# Reading a minibinder's interface with Chlorobium acylphosphatase

The starting design is a 69-residue minibinder that lays its second helix across a helix and several loops of acylphosphatase from Chlorobium.

Target: MTRRVHLIVSGRVQSVGFRMFIDRAARELQLSGWVKNLTGGNVEVNAQGAAPMIDELIKRAETGPSKSQVTGISIRELEPDSSLSGFSVIF

Starting design: QLYPVNLKGIEFYFTEEDMALAKKFAYLFRIVNGQLYKNEKALPVSEEQYEFADSVYDKLEAAYKALAQ

Backbone model:
Amino acid sequence: MTRRVHLIVSGRVQSVGFRMFIDRAARELQLSGWVKNLTGGNVEVNAQGAAPMIDELIKRAETGPSKSQVTGISIRELEPDSSLSGFSVIF
Amino acid sequence: QLYPVNLKGIEFYFTEEDMALAKKFAYLFRIVNGQLYKNEKALPVSEEQYEFADSVYDKLEAAYKALAQ
């Protein structure tokens, strides 16, 4: 079953390798979508793929790379979007 | 000393420390005649690589936004 999620990740998550950690994880998990830094310090993730792989991405996002400190993750379920392909860091 | 580098068609600047890190992680980024190119087939695999790549994207984002003004 394909799931699409929108994540807002809070904490010390910018300039600590977090986007690159998510980009690698998403590519390993064969997810489509993107990750970006938000004004104000949060990170936004839009990810789509197999339901168990989405669950794994969220689990990895809760940990993050060693220099990060995740204090919260807001999760919103979205309808699948067939136009998403590949995974990238955007601005 | 600052070194001009180009990534995704956008010019920005590396310090000497940045140049050393790019050379250390050449499989992630390739420098050719002072131009920086991202290896799209390579993924960072260590904490130091995550941090360096993230810092490059911070510089790229800042330069990109400056062009939009």
């Amino acid at each position: 079953m394909t799931r699409r999620v929108h994540l807002i990740v809070s904490g010390r998550v910018q300039s600590v390798g977090f986007r690159m950690f998510i980009d690698r994880a998403a590519r390993e998990l064969q997810l489509s979508g993107w990750v970006k830094n938000l004004t104000g310090g949060n990170v936004e993730v839009n990810a789509q793929g197999a339901a168990p792989m989405i669950d794994e991405l969220i689990k990895r996002a809760e940990t993050g790379p060693s220099k990060s400190q995740v204090t919260g993750i807001s999760i919103r379920e979205l309808e699948p979007d067939s136009s998403l392909s590949g995974f990238s860091v955007i601005f | 000393q600052l070194y001009p580098v180009n990534l995704k068609g956008i010019e920005f600047y590396f310090t000497e420390e940045d140049m050393a890190l790019a050379k250390k992680f050449a499989y992630l980024f390739r420098i050719v005649n002072g131009q920086l190119y991202k290896n799209e087939k390579a993924l960072p695999v260590s904490e130091e690589q995550y941090e360096f790549a993230d810092s490059v994207y911070d510089k790229l984002e800042a330069a990109y936004k400056a062009l939009a003004q």

At one end of the binder's helix, Glu47 meets the target's Pro65 and Ser66, and a turn later Tyr50 lies against the target's helix. In the middle, binder Asp54 hydrogen-bonds to the backbone of target Ser15, Val16 and Gly17, and joins Asp58 and Glu61 in salt bridges to target Arg19. Farther along, binder Tyr57, Leu60, Glu61 and Tyr64 gather around target Phe91.

All structures here are computed, and each effect comes from comparing predicted interfaces rather than from measurement.

## 1. V45F/E47P/D58F

In the binder, Val45 rests against target Arg24, Glu47 hydrogen-bonds to Ser66, and Asp58 engages Ser15 and Arg19. As long as these changes are included together, the binder is predicted to fall far short of the running best, the starting design. No reliable placement emerges. Lost polar contacts or a proline in the helix could be responsible.

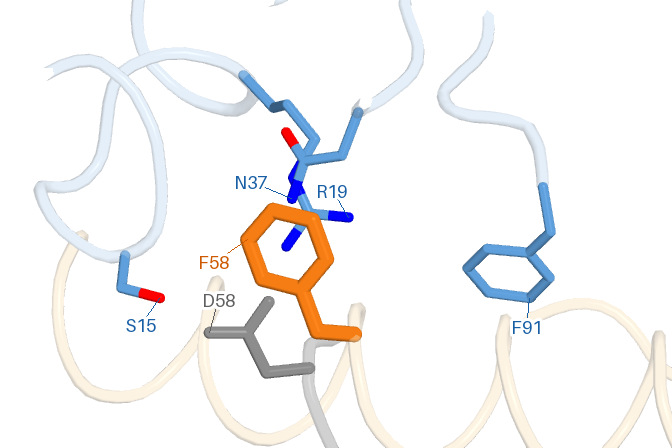
D58F overlaid on the earlier pose near target Ser15, Arg19, Asn37 and Phe91, with the old side chain gray, the new one orange and target residues blue. Each close-up shows one of several predicted models, with close polar atoms joined by dashes; some don't hold up in repeat predictions, and the text doesn't count them.

## 2. L43T/E47S/Y50H

Binder Leu43 touches target Arg24 and Arg27, Glu47 holds the Ser66 loop, and Tyr50 covers Gly17, Met20, Phe21 and Arg24. Assessed for binding, this candidate is computed to be weaker than the running best and is dropped. Thr43 loses Arg27, Ser47 keeps only a side-chain hydrogen bond to Ser66, and His50 loses Arg24. The smaller side chains probably cover too little of the target.

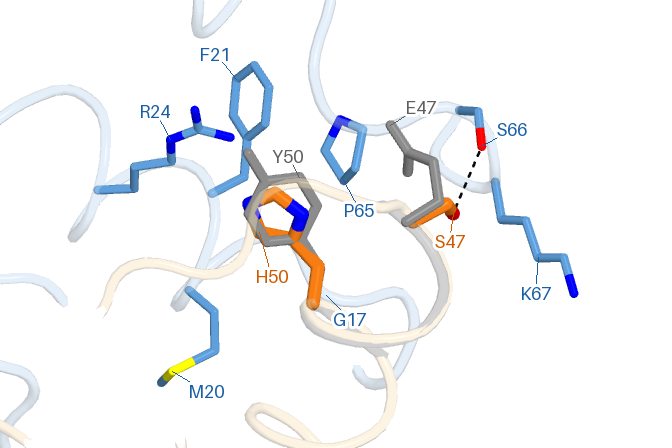
Y50H and E47S with target Gly17, Met20, Phe21, Arg24 and the Ser66 loop.

## 3. E61K

Binder Glu61 forms a salt bridge with target Arg19 and leans on Phe91. It seems from the prediction that E61K binds far less strongly than the running best, which stays. The complex is too uncertain to read, but a positive charge facing Arg19 likely turns attraction into repulsion.

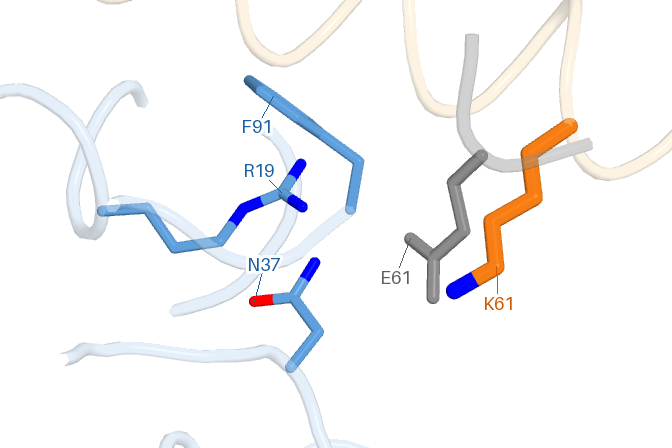
E61K near target Arg19, Asn37 and Phe91.

## 4. E47M

Binder Glu47 lies against target Pro65 and hydrogen-bonds to both the backbone and side chain of Ser66. The E47M candidate shows reduced predicted binding and is set aside. Met47 retains only the Pro65 contact, and binder Tyr50 slips off target Gly17. Methionine has similar reach, so the missing carboxylate is the likely cost.

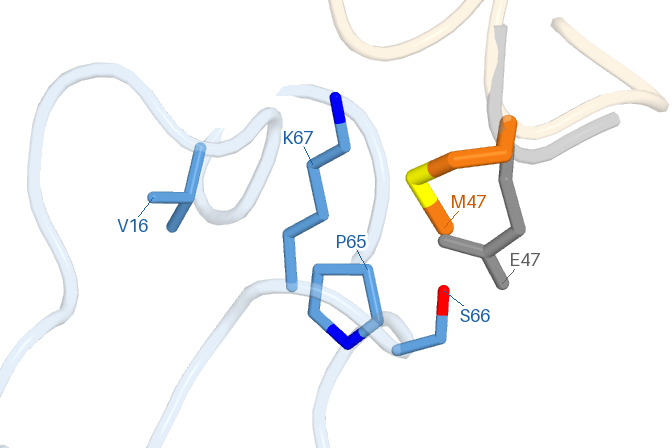
E47M beside target Val16, Pro65, Ser66 and Lys67.

## 5. P44A/E47L/E61R

Binder Pro44 grazes target Met20 and Arg24, while Glu47 bonds to Ser66 and Glu61 pairs with Arg19. With these changes included, the binder is expected to underperform the running best badly, so none is kept. It finds no dependable position. As with lysine, arginine at 61 may repel Arg19, and leucine cannot supply the hydrogen bonds at 47.

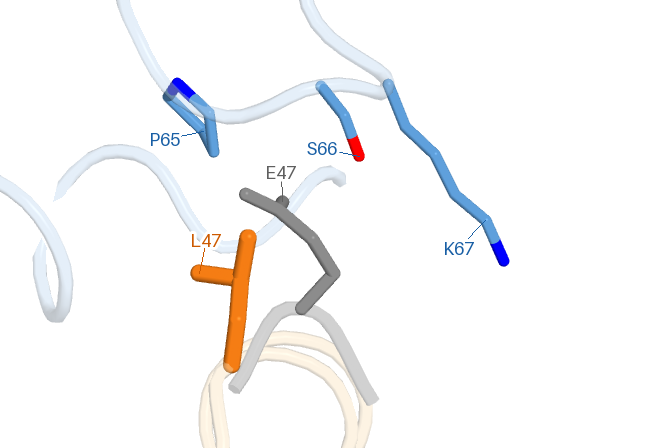
E47L beside target Pro65, Ser66 and Lys67.

## 6. E47F

An aromatic ring replaces binder Glu47, the partner of target Pro65 and Ser66. When binding is modelled, this candidate is far weaker than the running best and is discarded. Its placement is uncertain. Phenylalanine presumably forfeits the same hydrogen bonds as methionine while adding rigid bulk against the loop.

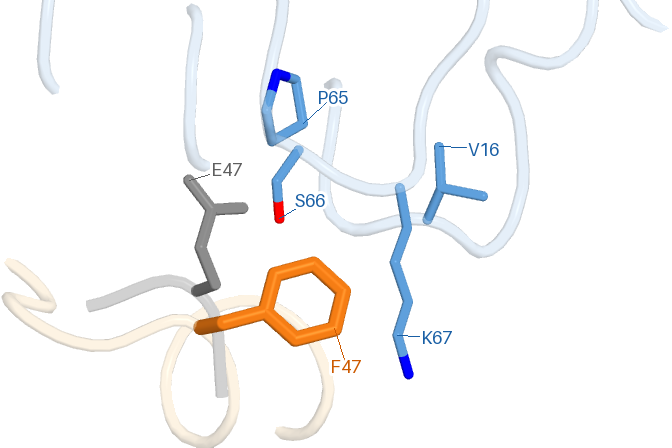
E47F with target Val16, Pro65, Ser66 and Lys67.

## 7. V45E/Y50F

Binder Val45 contacts target Arg24, and Tyr50 spans Gly17, Met20, Phe21 and Arg24. The candidate appears in the prediction to bind more strongly than the running best, and takes its place. Phe50 keeps the tyrosine's contacts, while Glu45 only brushes Arg24. This largely nonpolar patch may prefer a ring without a hydroxyl, or the acid may feel Arg24's charge from a distance; neither change is isolated.

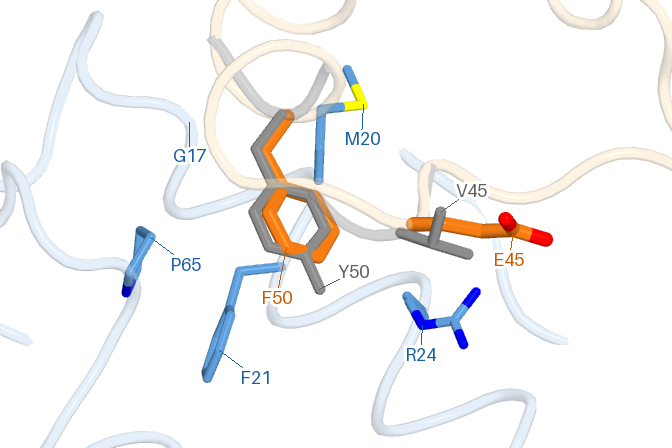
Y50F and V45E with target Gly17, Met20, Phe21, Arg24 and Pro65.

## 8. P44G/D58S

The backbone of binder Pro44 now hydrogen-bonds to target Arg24, and Asp58 links Ser15 and Arg19. P44G/D58S shows sharply reduced computed binding and is not kept. There is no trustworthy complex to inspect. Glycine may loosen a loop that proline holds in shape, while serine removes a charge beside Arg19.

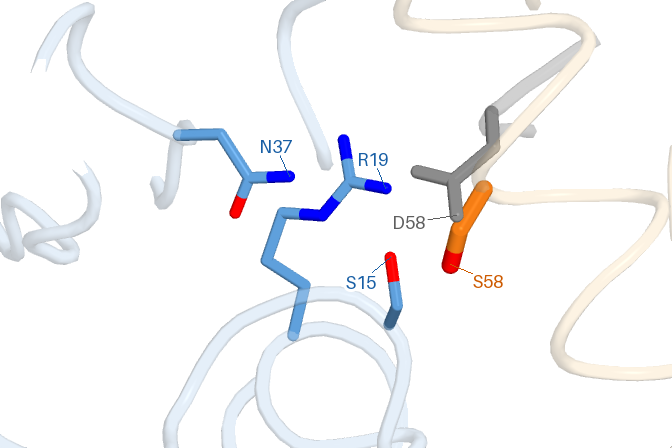
D58S near target Ser15, Arg19 and Asn37.

## 9. I10L/E45K

Binder Ile10, on the second strand, has no consistent target contact, and Glu45 skims target Arg24. As long as both changes are included, the binder is predicted to outbind the running best, so both carry forward. Leu10 is likewise unengaged, and Lys45 makes the same glancing contact despite its reversed charge. The contacts do not explain the gain.

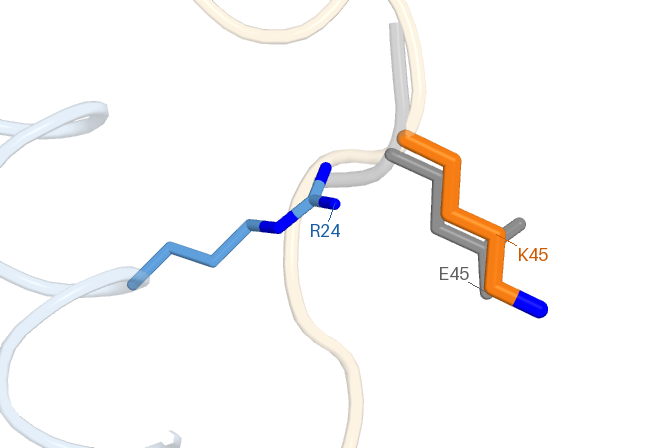
E45K beside target Arg24.

## 10. L2E/F50Y/Y57F

Binder Leu2 lies off the interface, Phe50 covers the patch around target Phe21, and Tyr57 touches Met20, Val89 and Phe91. Assessed against the running best, this candidate has weaker predicted binding and is dropped. Both rings keep their partners, and Glu2 gains none. A penalty for restoring the hydroxyl at 50 would fit candidate 7, though either other change could contribute.

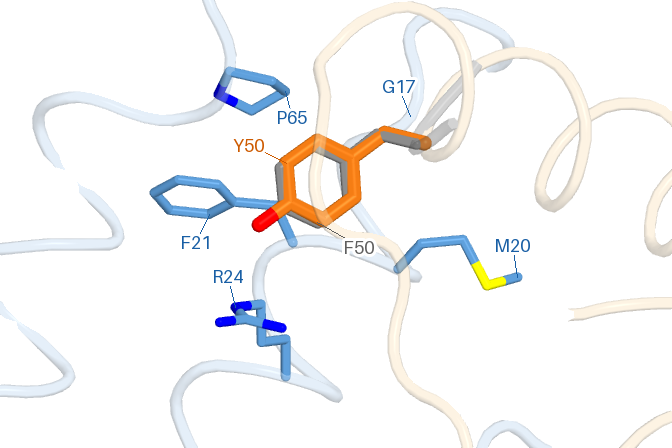
F50Y among target Gly17, Met20, Phe21, Arg24 and Pro65.

## 11. E47D

This change shortens binder Glu47, which sits against target Pro65 and Ser66, by one methylene. It seems from the model that E47D binds more strongly, and it becomes the running best. Asp47 preserves the packing and the hydrogen bonds to Ser66's backbone and side chain. A shorter, less flexible acid plausibly gives up less freedom to make the same interactions.

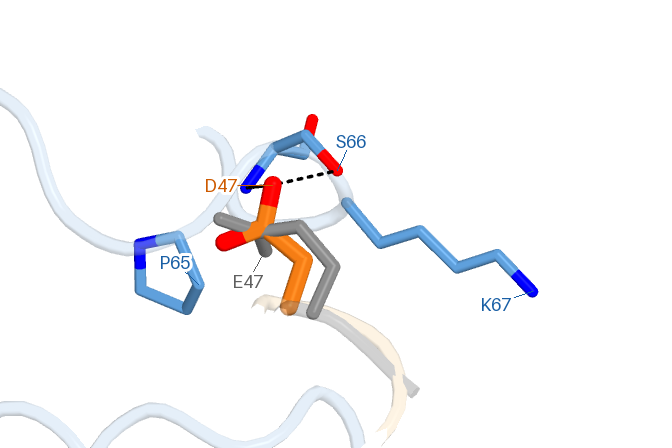
E47D beside target Pro65, Ser66 and Lys67.

## 12. K41N

Binder Lys41 sits in a loop without a regular partner on the target. K41N shows essentially unchanged predicted binding, and the running best keeps its lysine. Asn41 also stays out of the interface, which probably explains the indifference.

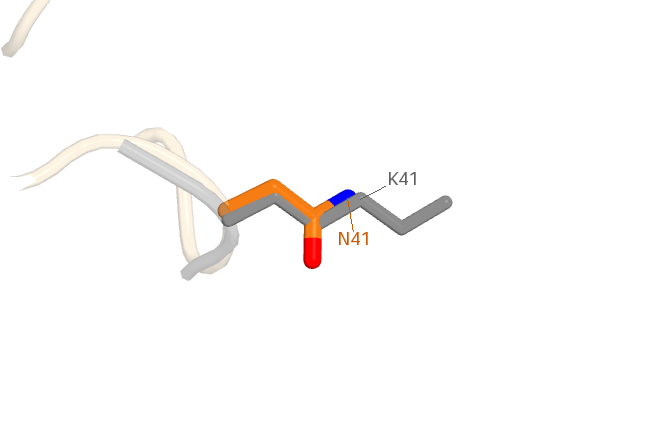
K41N, with no target residue near enough to draw.

## 13. L60H

Binder Leu60 is one of the side chains around target Phe91. With L60H included, the binder is expected to trail the running best by a wide margin, so leucine stays. His60 still touches Phe91, but binder Asp47, far along the helix, loses target Pro65. A polar ring may fit this hydrophobic cluster poorly and shift how the helix sits.

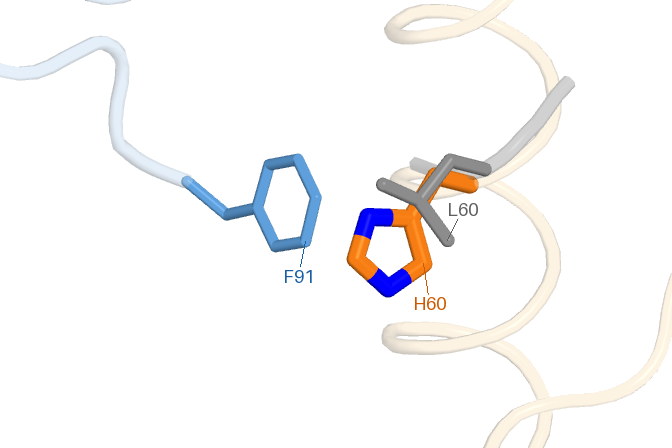
L60H beside target Phe91.

## 14. D47A/E61I

Binder Asp47 hydrogen-bonds to target Ser66, and Glu61 contacts Arg19 and Phe91. When its binding is computed, this candidate is far weaker than the running best and is discarded. No convincing arrangement is found. Removing both carboxylates likely undoes polar anchors at opposite ends of the interface, in line with the single changes at these positions.

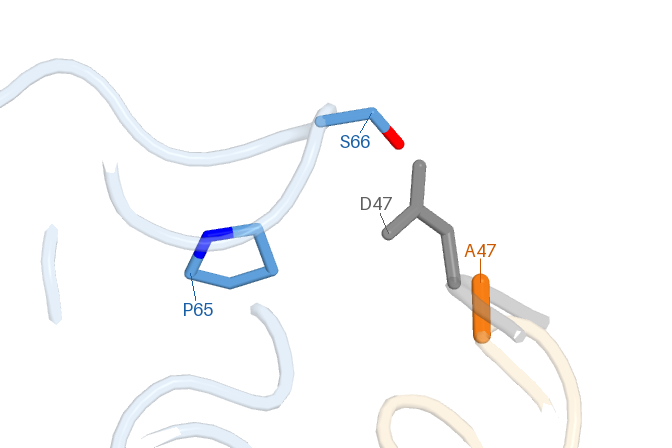
D47A beside target Pro65 and Ser66.

## 15. K38F/K45E/L60A

Binder Lys38 has no lasting target contact, Lys45 grazes target Arg24, and Leu60 rests on Phe91. The modelled candidate appears to bind more strongly than the running best and replaces it. Phe38 remains unengaged, Glu45 still grazes Arg24, and Ala60 retains Phe91.

The larger differences lie elsewhere. Binder Lys8 and Leu10 now reach target Phe91, and Lys8 hydrogen-bonds to the Val89 backbone, while binder Leu43 leaves Arg24 and Arg27. The small alanine may make room for this closer approach, but it cannot be credited alone.

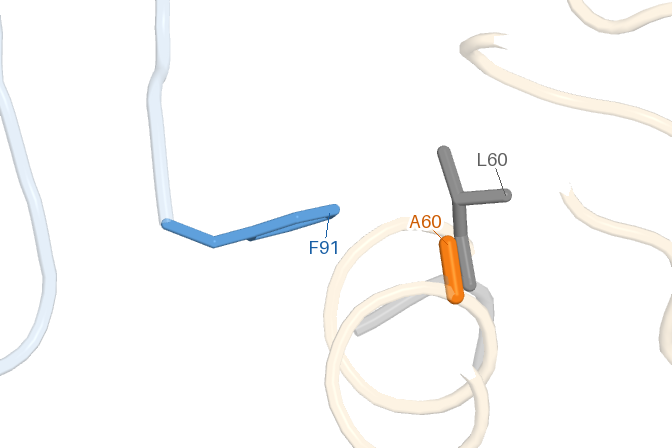
L60A beside target Phe91.

## 16. K8R/D58S

Binder Lys8 contacts target Phe91 and the Val89 backbone, and Asp58 bonds to Ser15 and Arg19. K8R/D58S shows about the same predicted binding as the running best, which stays. Arg8 keeps the Val89 bond but loses Phe91, and Ser58 trades the aspartate's contacts for a hydrogen bond to Arg19. Serine is tolerated here, suggesting that candidate 8 suffers from its glycine or its different background.

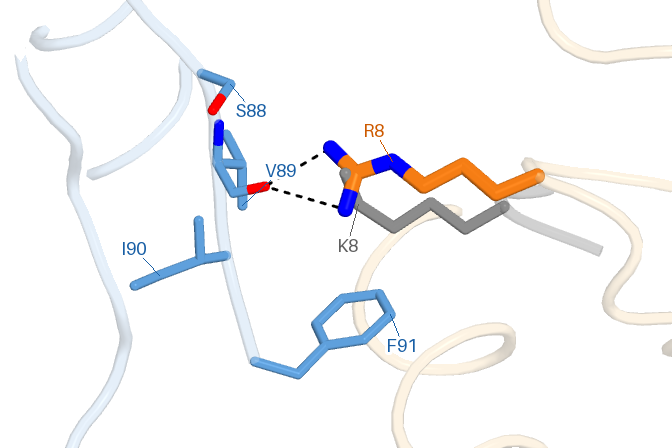
K8R alongside target Ser88, Val89, Ile90 and Phe91.

## 17. D47I/D54E/Y64F

Binder Asp47 holds target Ser66, Asp54 engages Arg19 and the backbone from Ser15 to Gly17, and Tyr64 touches Phe91. As long as these changes are combined, the binder is predicted to fall far below the running best, so none is kept.

Ile47 only skims Pro65 and Ser66, while Phe64 retains Phe91. Glu54 keeps the loop hydrogen bonds and salt bridge, but its backbone no longer bonds to Arg19. Losing the acid at 47 is a likely cause, and the longer side chain at 54 may add to it.

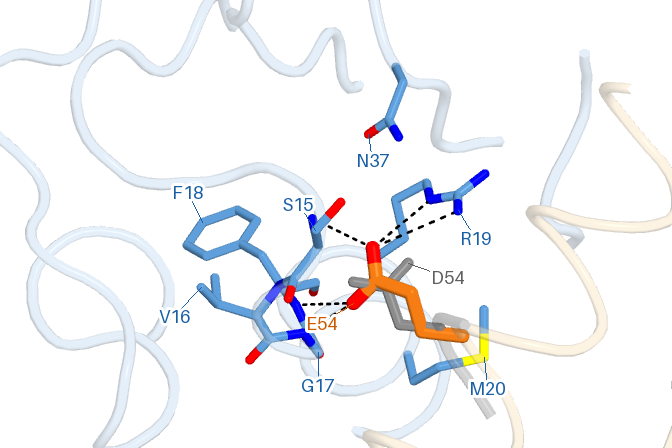
D54E with target Ser15, Val16, Gly17, Phe18, Arg19 and Met20.

## What this target wants from a binder

The best design overall is candidate 15, predicted to bind far more strongly than the start. Its net changes are I10L/K38F/V45E/E47D/Y50F/L60A.

Final design: QLYPVNLKGLEFYFTEEDMALAKKFAYLFRIVNGQLYFNEKALPESDEQFEFADSVYDKAEAAYKALAQ

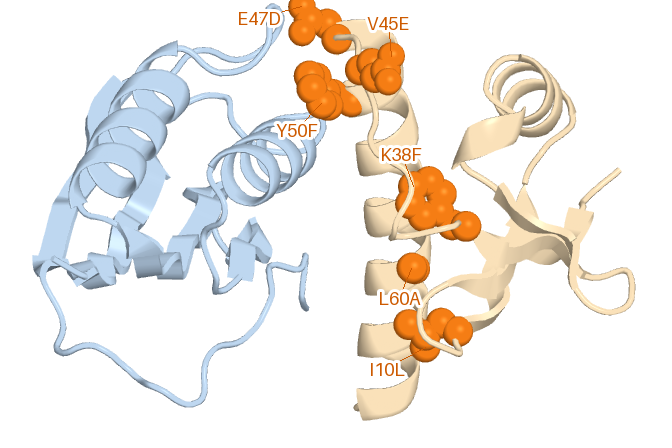
The final complex, with the target pale blue, the binder pale orange and side chains that differ from the start as orange spheres.

The predictions favor a helix that presents acids to the target's loops and to Arg19. Binder position 47 wants a carboxylate for target Ser66, with aspartate ahead of glutamate; every candidate lacking an acid there fares worse. Binder Asp54, Asp58 and Glu61 surround Arg19, and a positive charge at 61 is to be avoided. Serine can serve at 58 in at least one setting, while the case for Asp54 rests mainly on its contacts, since it is never changed alone.

The favored nonpolar contacts are an aromatic ring at binder position 50, probably best as phenylalanine, over target Gly17, Met20 and Phe21, and a cluster around target Phe91. That cluster includes binder Tyr57 and Tyr64, joined by Lys8 and Leu10. Position 60 within it suits alanine or leucine, and histidine is strongly disfavored. Loop positions 41 and 45 look more forgiving, with either charge at 45 appearing in improved designs.